The starting design was a 65-residue, largely helical minibinder, modelled against the strands and adjoining loops of a DUF4288 domain-containing protein from Bacillaceae. All structures and binding effects described here were inferred by computation, not observed in experiments.

Target sequence: MGGKWFVVNLLYKSIKTGIPNRAIEANKKDPMEAEVFEERHVLVRAESREQAHRVGEQLGRKAEQQYQNPYGEQVHWTFVALLDSYEVLDELEHGAEIYSRYIVSSKGTTTEEVKERYFPEE

Starting binder: SILEEKKNAIEFAGFRKFARRARLLAKAAKEYFKDMGTAKEVEELVTDLVMSIFPSPEEVPELVQ

Here is the predicted structure of the unmutated complex.
Amino acid sequence: MGGKWFVVNLLYKSIKTGIPNRAIEANKKDPMEAEVFEERHVLVRAESREQAHRVGEQLGRKAEQQYQNPYGEQVHWTFVALLDSYEVLDELEHGAEIYSRYIVSSKGTTTEEVKERYFPEE
Amino acid sequence: SILEEKKNAIEFAGFRKFARRARLLAKAAKEYFKDMGTAKEVEELVTDLVMSIFPSPEEVPELVQ
């Protein structure tokens, strides 16, 4: 591995397969079941952004998981894509910036609305 | 004994990782479902989603890498 640090942004999707036992576990309302994705930011060492991309995709596929949920369904976290990669320009120490994003909202949006929508408490 | 301590620490960290992910999903699900029913109905939808996504507690140590 080279001497630079990169962050890779990896996207996963949960996929359920097999014969569900949900009817046996009764009483759940199912028509509103949501799709669940997971975004992970992972540090990698590489000599270039191109190499970080390849290493990041390998890590993404390696970290796929499969298990049974309490309802008897098989859950597979499938690697979907490397969404972005970028070099960490700060040294990795207290105060280093490893992530930033911009949130653009319509005029009149309050700080509390942003916090509730993107960073819910509880 | 040092190896056993490191193995236990890795397993504990993996359990905490799943627990944090469940909490994060619950937060996102509360926002997604918030207007889809009474407070009780929303809580049930959130619980159902979280339970449908994560393993039984007995399986968590085996899934930690």

The binder's third helix supplied much of the interface. Its Leu49 and Ile53 rested on target Val36, while Asp48, Met51 and Ser52 gathered around target Tyr71. Further along the binder, Pro55 and Leu63 lay against target Tyr67. From the second helix, Arg21 formed a salt bridge with target Glu38, Lys27 and Lys30 reached the target's C-terminal tail, and Phe33 met target Met32.

## Round 1: positions 27 and 51

Lys27→Tyr/Met51→Asp ranked about level with the start, which remained the running best. Binder residue 27 traded target Pro120 and Glu122 for Glu121. The shorter Asp51 kept target Tyr71 but lost Pro70, and binder Leu63 left target Tyr67. Either these contacts mattered little or the two changes offset each other.

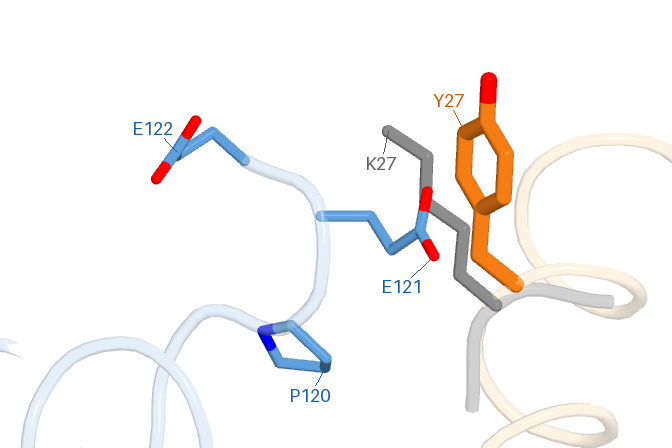
Lys27→Tyr, with the old side chain in gray, the new in orange, and target Pro120, Glu121 and Glu122 in blue. Each close-up shows one of several predicted models, with close polar atoms joined by dashes; the text counts only contacts that most of the models share.

## Round 2: position 33

Phe33→Glu was predicted to diminish binding and was dropped. The ring had lain against target Met32, and the variant could not be placed reliably on the target. A carboxylate is a poor partner for methionine, so lost hydrophobic packing was a plausible cause.

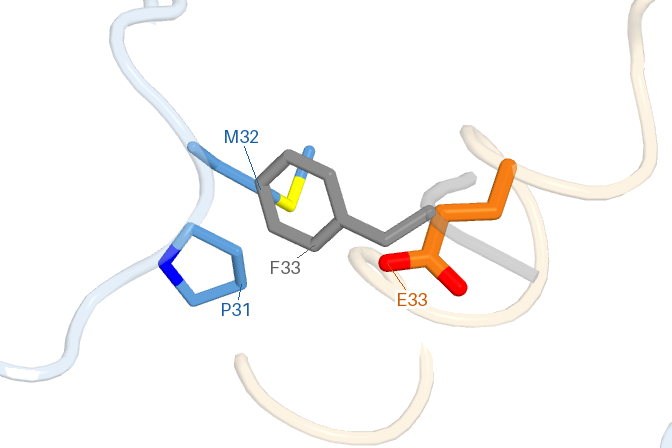
Phe33→Glu beside target Pro31 and Met32.

## Round 3: positions 49 and 55

Leu49→Phe/Pro55→Ile came out behind the start in the prediction. Binder Leu49 had fitted against target Ala34 and Val36, and binder Pro55 against target Tyr67, but the variant gave no dependable binding geometry. Crowding by the larger ring or loss of proline's loop constraint might have been responsible.

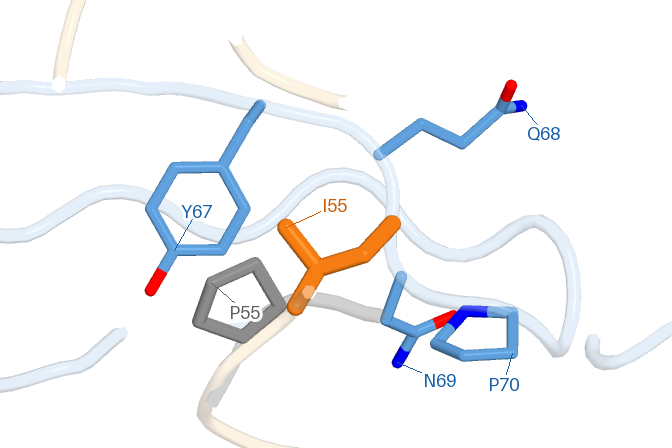
Pro55→Ile alongside target Tyr67, Gln68, Asn69 and Pro70.

## Round 4: position 53

Ile53→Thr was expected to enhance affinity and became the running best. Threonine preserved the backbone hydrogen bond to target Tyr67 and the packing against Trp77, while giving up Val36. It is branched like isoleucine but smaller and more polar, which may have suited a site near target Ser14 and Lys16. No new contact accounted for the gain.

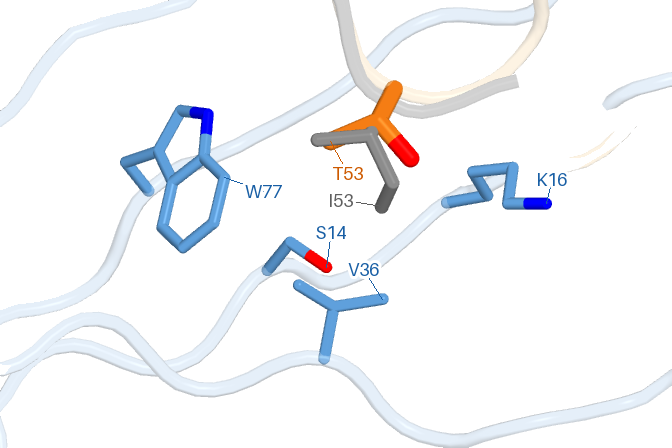
Ile53→Thr among target Ser14, Lys16, Val36 and Trp77.

## Round 5: positions 33 and 52

With Phe33→Trp/Ser52→Gln, the design was far less likely to bind, by the model, and no trustworthy complex emerged. In the running best, binder Phe33 only grazed target Met32 and Ala34. Binder Ser52 was closely engaged, hydrogen-bonding to target Lys16 and, through its backbone, to Asn69, while touching Tyr71. Glutamine may have been too long for this space, although tryptophan could have shared the blame.

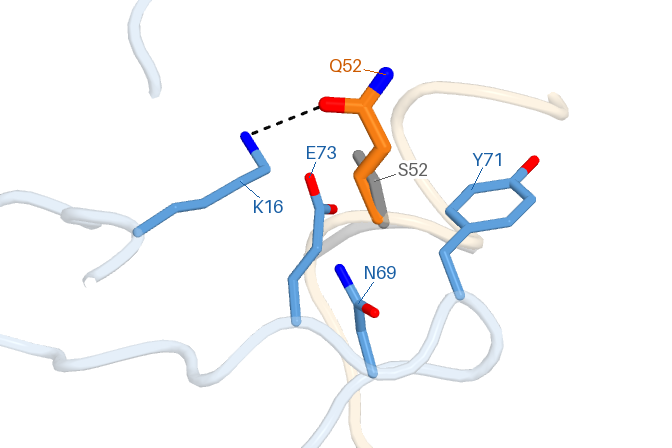
Ser52→Gln with target Lys16, Asn69, Tyr71 and Glu73.

## Round 6: positions 51 and 55

Met51→Ser/Pro55→Thr ranked far worse than the running best. Binder Met51 had covered target Pro70 and Tyr71, and binder Pro55 had met target Tyr67. The variant's placement was uncertain, but substituting small polar residues at both positions probably removed nonpolar surface that these target rings favored.

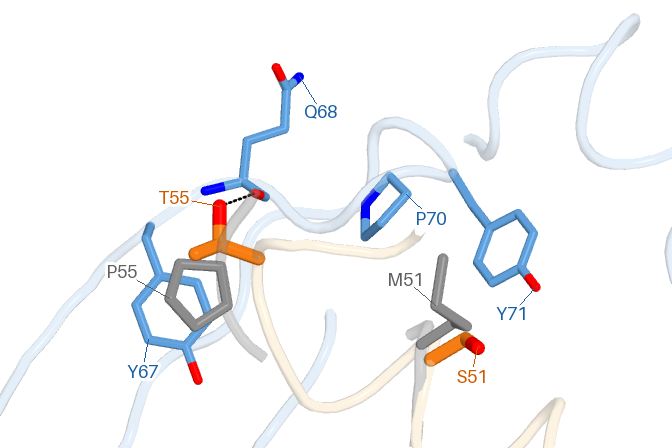
Met51→Ser/Pro55→Thr near target Tyr67, Gln68, Pro70 and Tyr71.

## Round 7: positions 6, 40 and 59

Lys6→Tyr/Lys40→Glu/Glu59→Gln was predicted to boost binding greatly, and all three changes were carried forward. Binder Tyr6 reached target Pro70, where lysine had made no lasting contact. Binder Gln59 lay against target Gln68, replacing a hydrogen bond to its backbone, while binder residue 40 stayed out of the interface.

Elsewhere, binder Phe18, Arg21 and Ser56 gained contacts with target Tyr67, Gln65 and Pro70, respectively, although binder Asp48 and Leu63 lost some packing. Aromatic rings pair well with proline, making Tyr6 an attractive explanation, but its contribution could not be separated from the others.

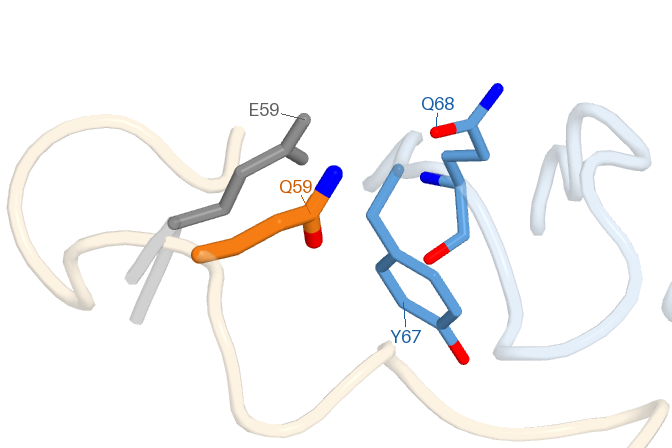
Glu59→Gln next to target Tyr67 and Gln68.

## Round 8: position 21

The charge reversal Arg21→Glu was expected to reduce affinity and was not kept. Arginine had formed a salt bridge with target Glu38 and a hydrogen bond with target Gln65. Glutamate lost both and put a negative charge beside Glu38. Although target Arg40 was also nearby, the acidic residue appeared to set the charge preference here.

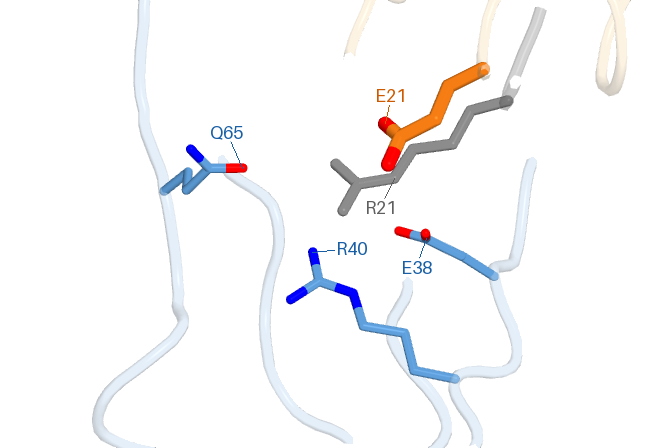
Arg21→Glu facing target Glu38, Arg40 and Gln65.

## Round 9: positions 28 and 51

The prediction placed Ala28→Asp/Met51→Tyr behind the running best. Tyrosine retained methionine's contacts with target Pro70 and Tyr71, and binder residue 28 had no stable partner in either form. Other contacts shifted both ways: binder Lys30 and Leu63 each gained one, while Tyr6, Arg21 and Val64 each lost one. Either change might have disturbed how the binder sat.

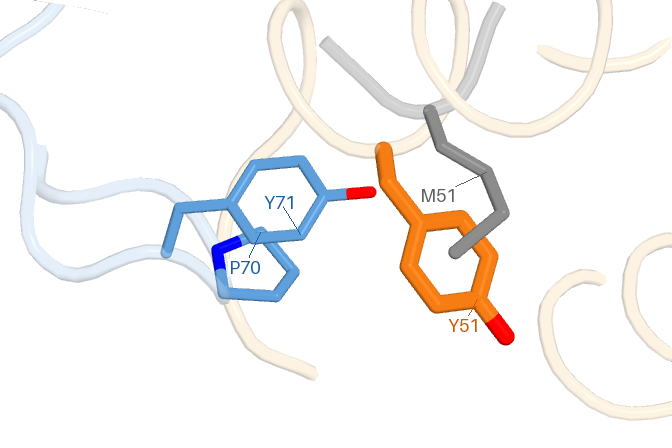
Met51→Tyr against target Pro70 and Tyr71.

## Round 10: positions 21, 31 and 56

Arg21→Lys/Glu31→Arg/Ser56→Ala left predicted binding essentially unchanged, so the running best stood. Binder Lys21 preserved the salt bridge to target Glu38 but not the hydrogen bond to target Gln65, and binder Arg31 merely brushed target Arg117 and Pro120. Binder Ala56 still touched target Pro70 and kept the main-chain hydrogen bond with Gln68, neither of which required serine's hydroxyl.

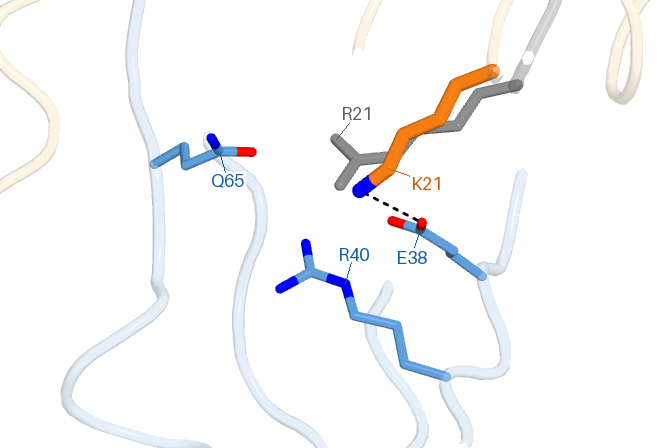
Arg21→Lys with target Glu38, Arg40 and Gln65.

## Round 11: position 15

Phe15→Gly made no appreciable difference to the ranking and was not adopted. Neither residue at this binder loop position engaged the target consistently. Contacts elsewhere were reshuffled, with binder Leu63 replacing Val64 against target Tyr67, for example, but the gains and losses apparently balanced.

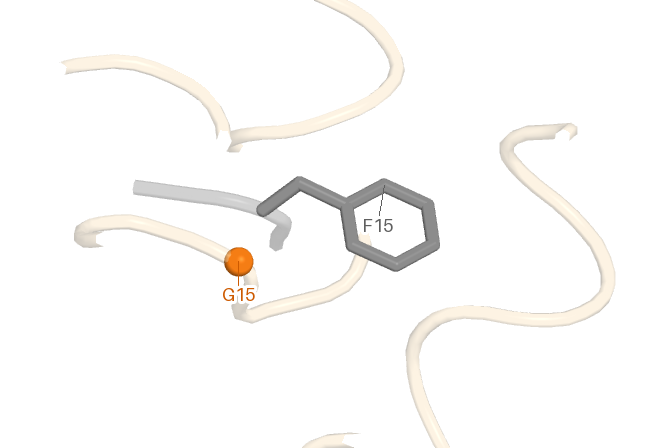
Phe15→Gly, with no target residue near enough to be shown.

## Round 12: positions 28, 51 and 52

Ala28→Ile/Met51→His/Ser52→Met came out far behind in the prediction. Binder Ile28 reached target Pro120, and binder Met52 added target Pro31 and Met32 to its neighbors. However, binder residues 6 and 51 both lost target Pro70, and hydrogen bonds from binder Arg21 and Ser56 to target Gln65 and Gln68 disappeared.

As in round 5, a longer side chain at position 52 accompanied a large setback, suggesting that bulk there displaced the binder. The added contacts did not appear to compensate for those lost.

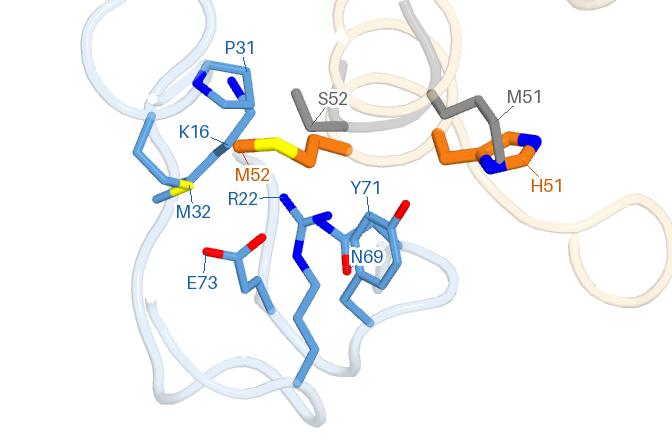
Met51→His/Ser52→Met amid target residues including Lys16, Pro31, Met32, Asn69 and Tyr71.

## Round 13: positions 54 and 55

Phe54→Tyr/Pro55→Thr was expected to reduce affinity sharply. Binder Tyr54 settled against target Trp77, which phenylalanine had only skimmed, and binder Thr55 kept target Tyr67 while hydrogen-bonding to the Gln68 backbone. Yet binder Ser56 and Gln59 lost their contacts with that glutamine, and binder Tyr6 left target Pro70. Proline restricts backbone rotation, so its removal may have unsettled the loop, though the tyrosine could also have contributed.

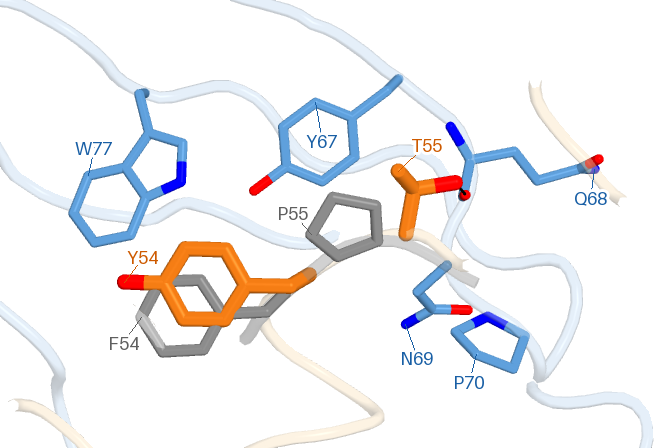
Phe54→Tyr/Pro55→Thr beside target Tyr67, Gln68, Asn69, Pro70 and Trp77.

## Round 14: positions 54, 56 and 65

By the model, Phe54→Met/Ser56→Ile/Gln65→Ala was less likely to bind than the running best. Binder residue 54 remained in glancing contact, and Ile56 kept serine's interactions while adding target Asn69. At the binder's C-terminus, residue 65 lost its main-chain hydrogen bond with target Gln66, and Val64 left target Tyr67. A loosened end was one possible cause, but it could not be assigned to a single change.

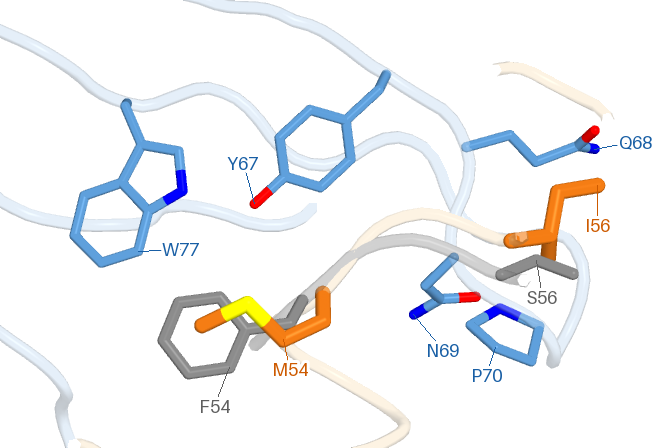
Phe54→Met/Ser56→Ile near target Tyr67, Gln68, Asn69, Pro70 and Trp77.

## Round 15: positions 15 and 21

Phe15→Gly/Arg21→Lys ranked better and took over as the running best. Binder Lys21 lay against target Glu38 and maintained the salt bridge, without arginine's hydrogen bond to target Gln65. Binder Gly15 made no lasting contact, and Leu63 replaced Val64 against target Tyr67.

Glycine alone had been neutral in round 11, as had lysine with different companions in round 10. The benefit therefore seemed to depend on the combination, for reasons the contacts did not reveal.

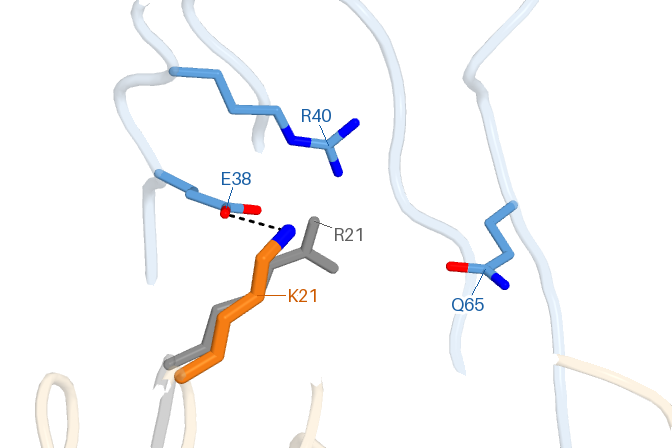
Arg21→Lys opposite target Glu38, Arg40 and Gln65.

## Round 16: position 30

Predicted affinity held steady with Lys30→Phe, and the running best was retained. Lysine's hydrogen bond to the backbone of target Glu122 vanished, and phenylalanine found no regular partner. Chain ends are often mobile and exposed to water, which might explain why this bond was dispensable.

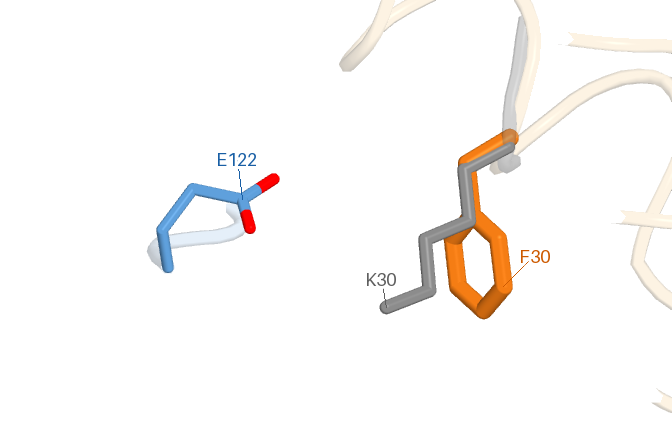
Lys30→Phe near target Glu122.

## Round 17: positions 2 and 27

Ile2→Ala/Lys27→Ile came out about even with the running best and was set aside. Binder residue 2 had no persistent contact before or after, while residue 27 moved from target Glu122 to Pro120. Binder Glu4 also approached the like-charged target Glu122. Together with rounds 1 and 16, this suggested that the target's tail was undemanding about its partners.

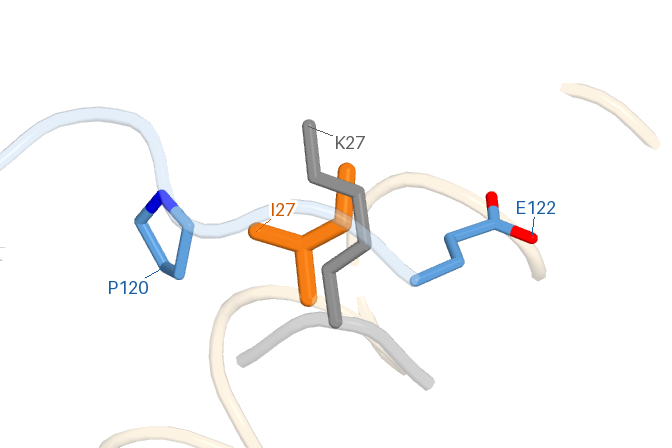
Lys27→Ile beside target Pro120 and Glu122.

## Round 18: positions 48 and 55

Asp48→Trp/Pro55→Tyr was predicted to diminish binding. Aspartate had touched target Pro31 and hydrogen-bonded to Tyr71, whereas tryptophan leaned on target Ile24 and Tyr71 without that bond. Binder Tyr55 still met target Tyr67, but binder Phe18 no longer did. The missing hydrogen bond, an altered loop, or both could have outweighed the added aromatic surface.

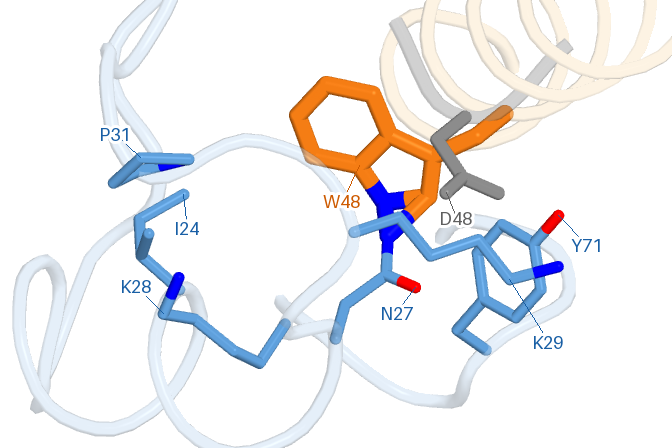
Asp48→Trp among target Ile24, Asn27, Lys28, Lys29, Pro31 and Tyr71.

## The final design

The best design overall came from round 15: SILEEYKNAIEFAGGRKFARKARLLAKAAKEYFKDMGTAEEVEELVTDLVMSTFPSPEQVPELVQ

It carried Lys6→Tyr/Phe15→Gly/Arg21→Lys/Lys40→Glu/Ile53→Thr/Glu59→Gln and ranked far better than the start, with a confidently predicted interface.

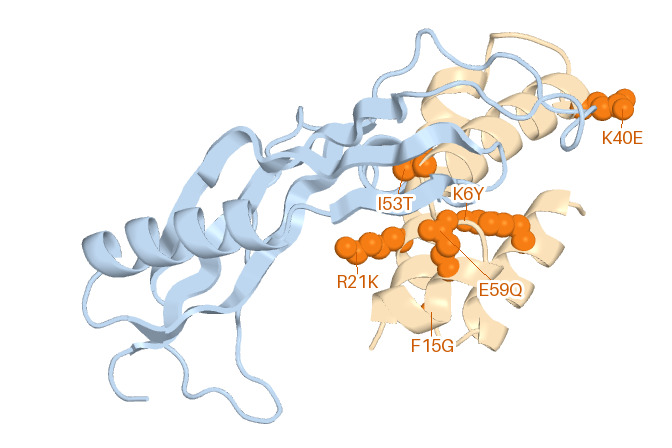
The whole final complex, with the target in pale blue, the binder in pale orange, and side chains that differ from the start as orange spheres.

The predictions favored a binder that followed the target's Tyr67–Tyr71 segment closely, with backbone hydrogen bonds from binder positions 52, 53 and 56. Around these bonds, binder Phe18, Pro55 and Leu63 covered target Tyr67, binder Tyr6 and Met51 met target Pro70, and binder Asp48 hydrogen-bonded to target Tyr71. Binder Leu25 and Leu49 supplied aliphatic packing against target Val36.

Single changes supported threonine over isoleucine at binder position 53, phenylalanine over glutamate at 33, and a positive charge at 21, opposite target Glu38, with lysine preferred when paired with binder Gly15. Binder Tyr6, Glu40 and Gln59 were favored as a group, whereas positions 27 and 30 tolerated quite different side chains.

The predictions argued against an acid at binder position 21 or 33. Every variant that enlarged binder Ser52 or replaced Pro55 also ranked worse, although neither position was changed alone. The safest reading was to keep a small residue at 52 and proline at 55, and to avoid adding bulk at the expense of the existing hydrogen bonds and ring packing.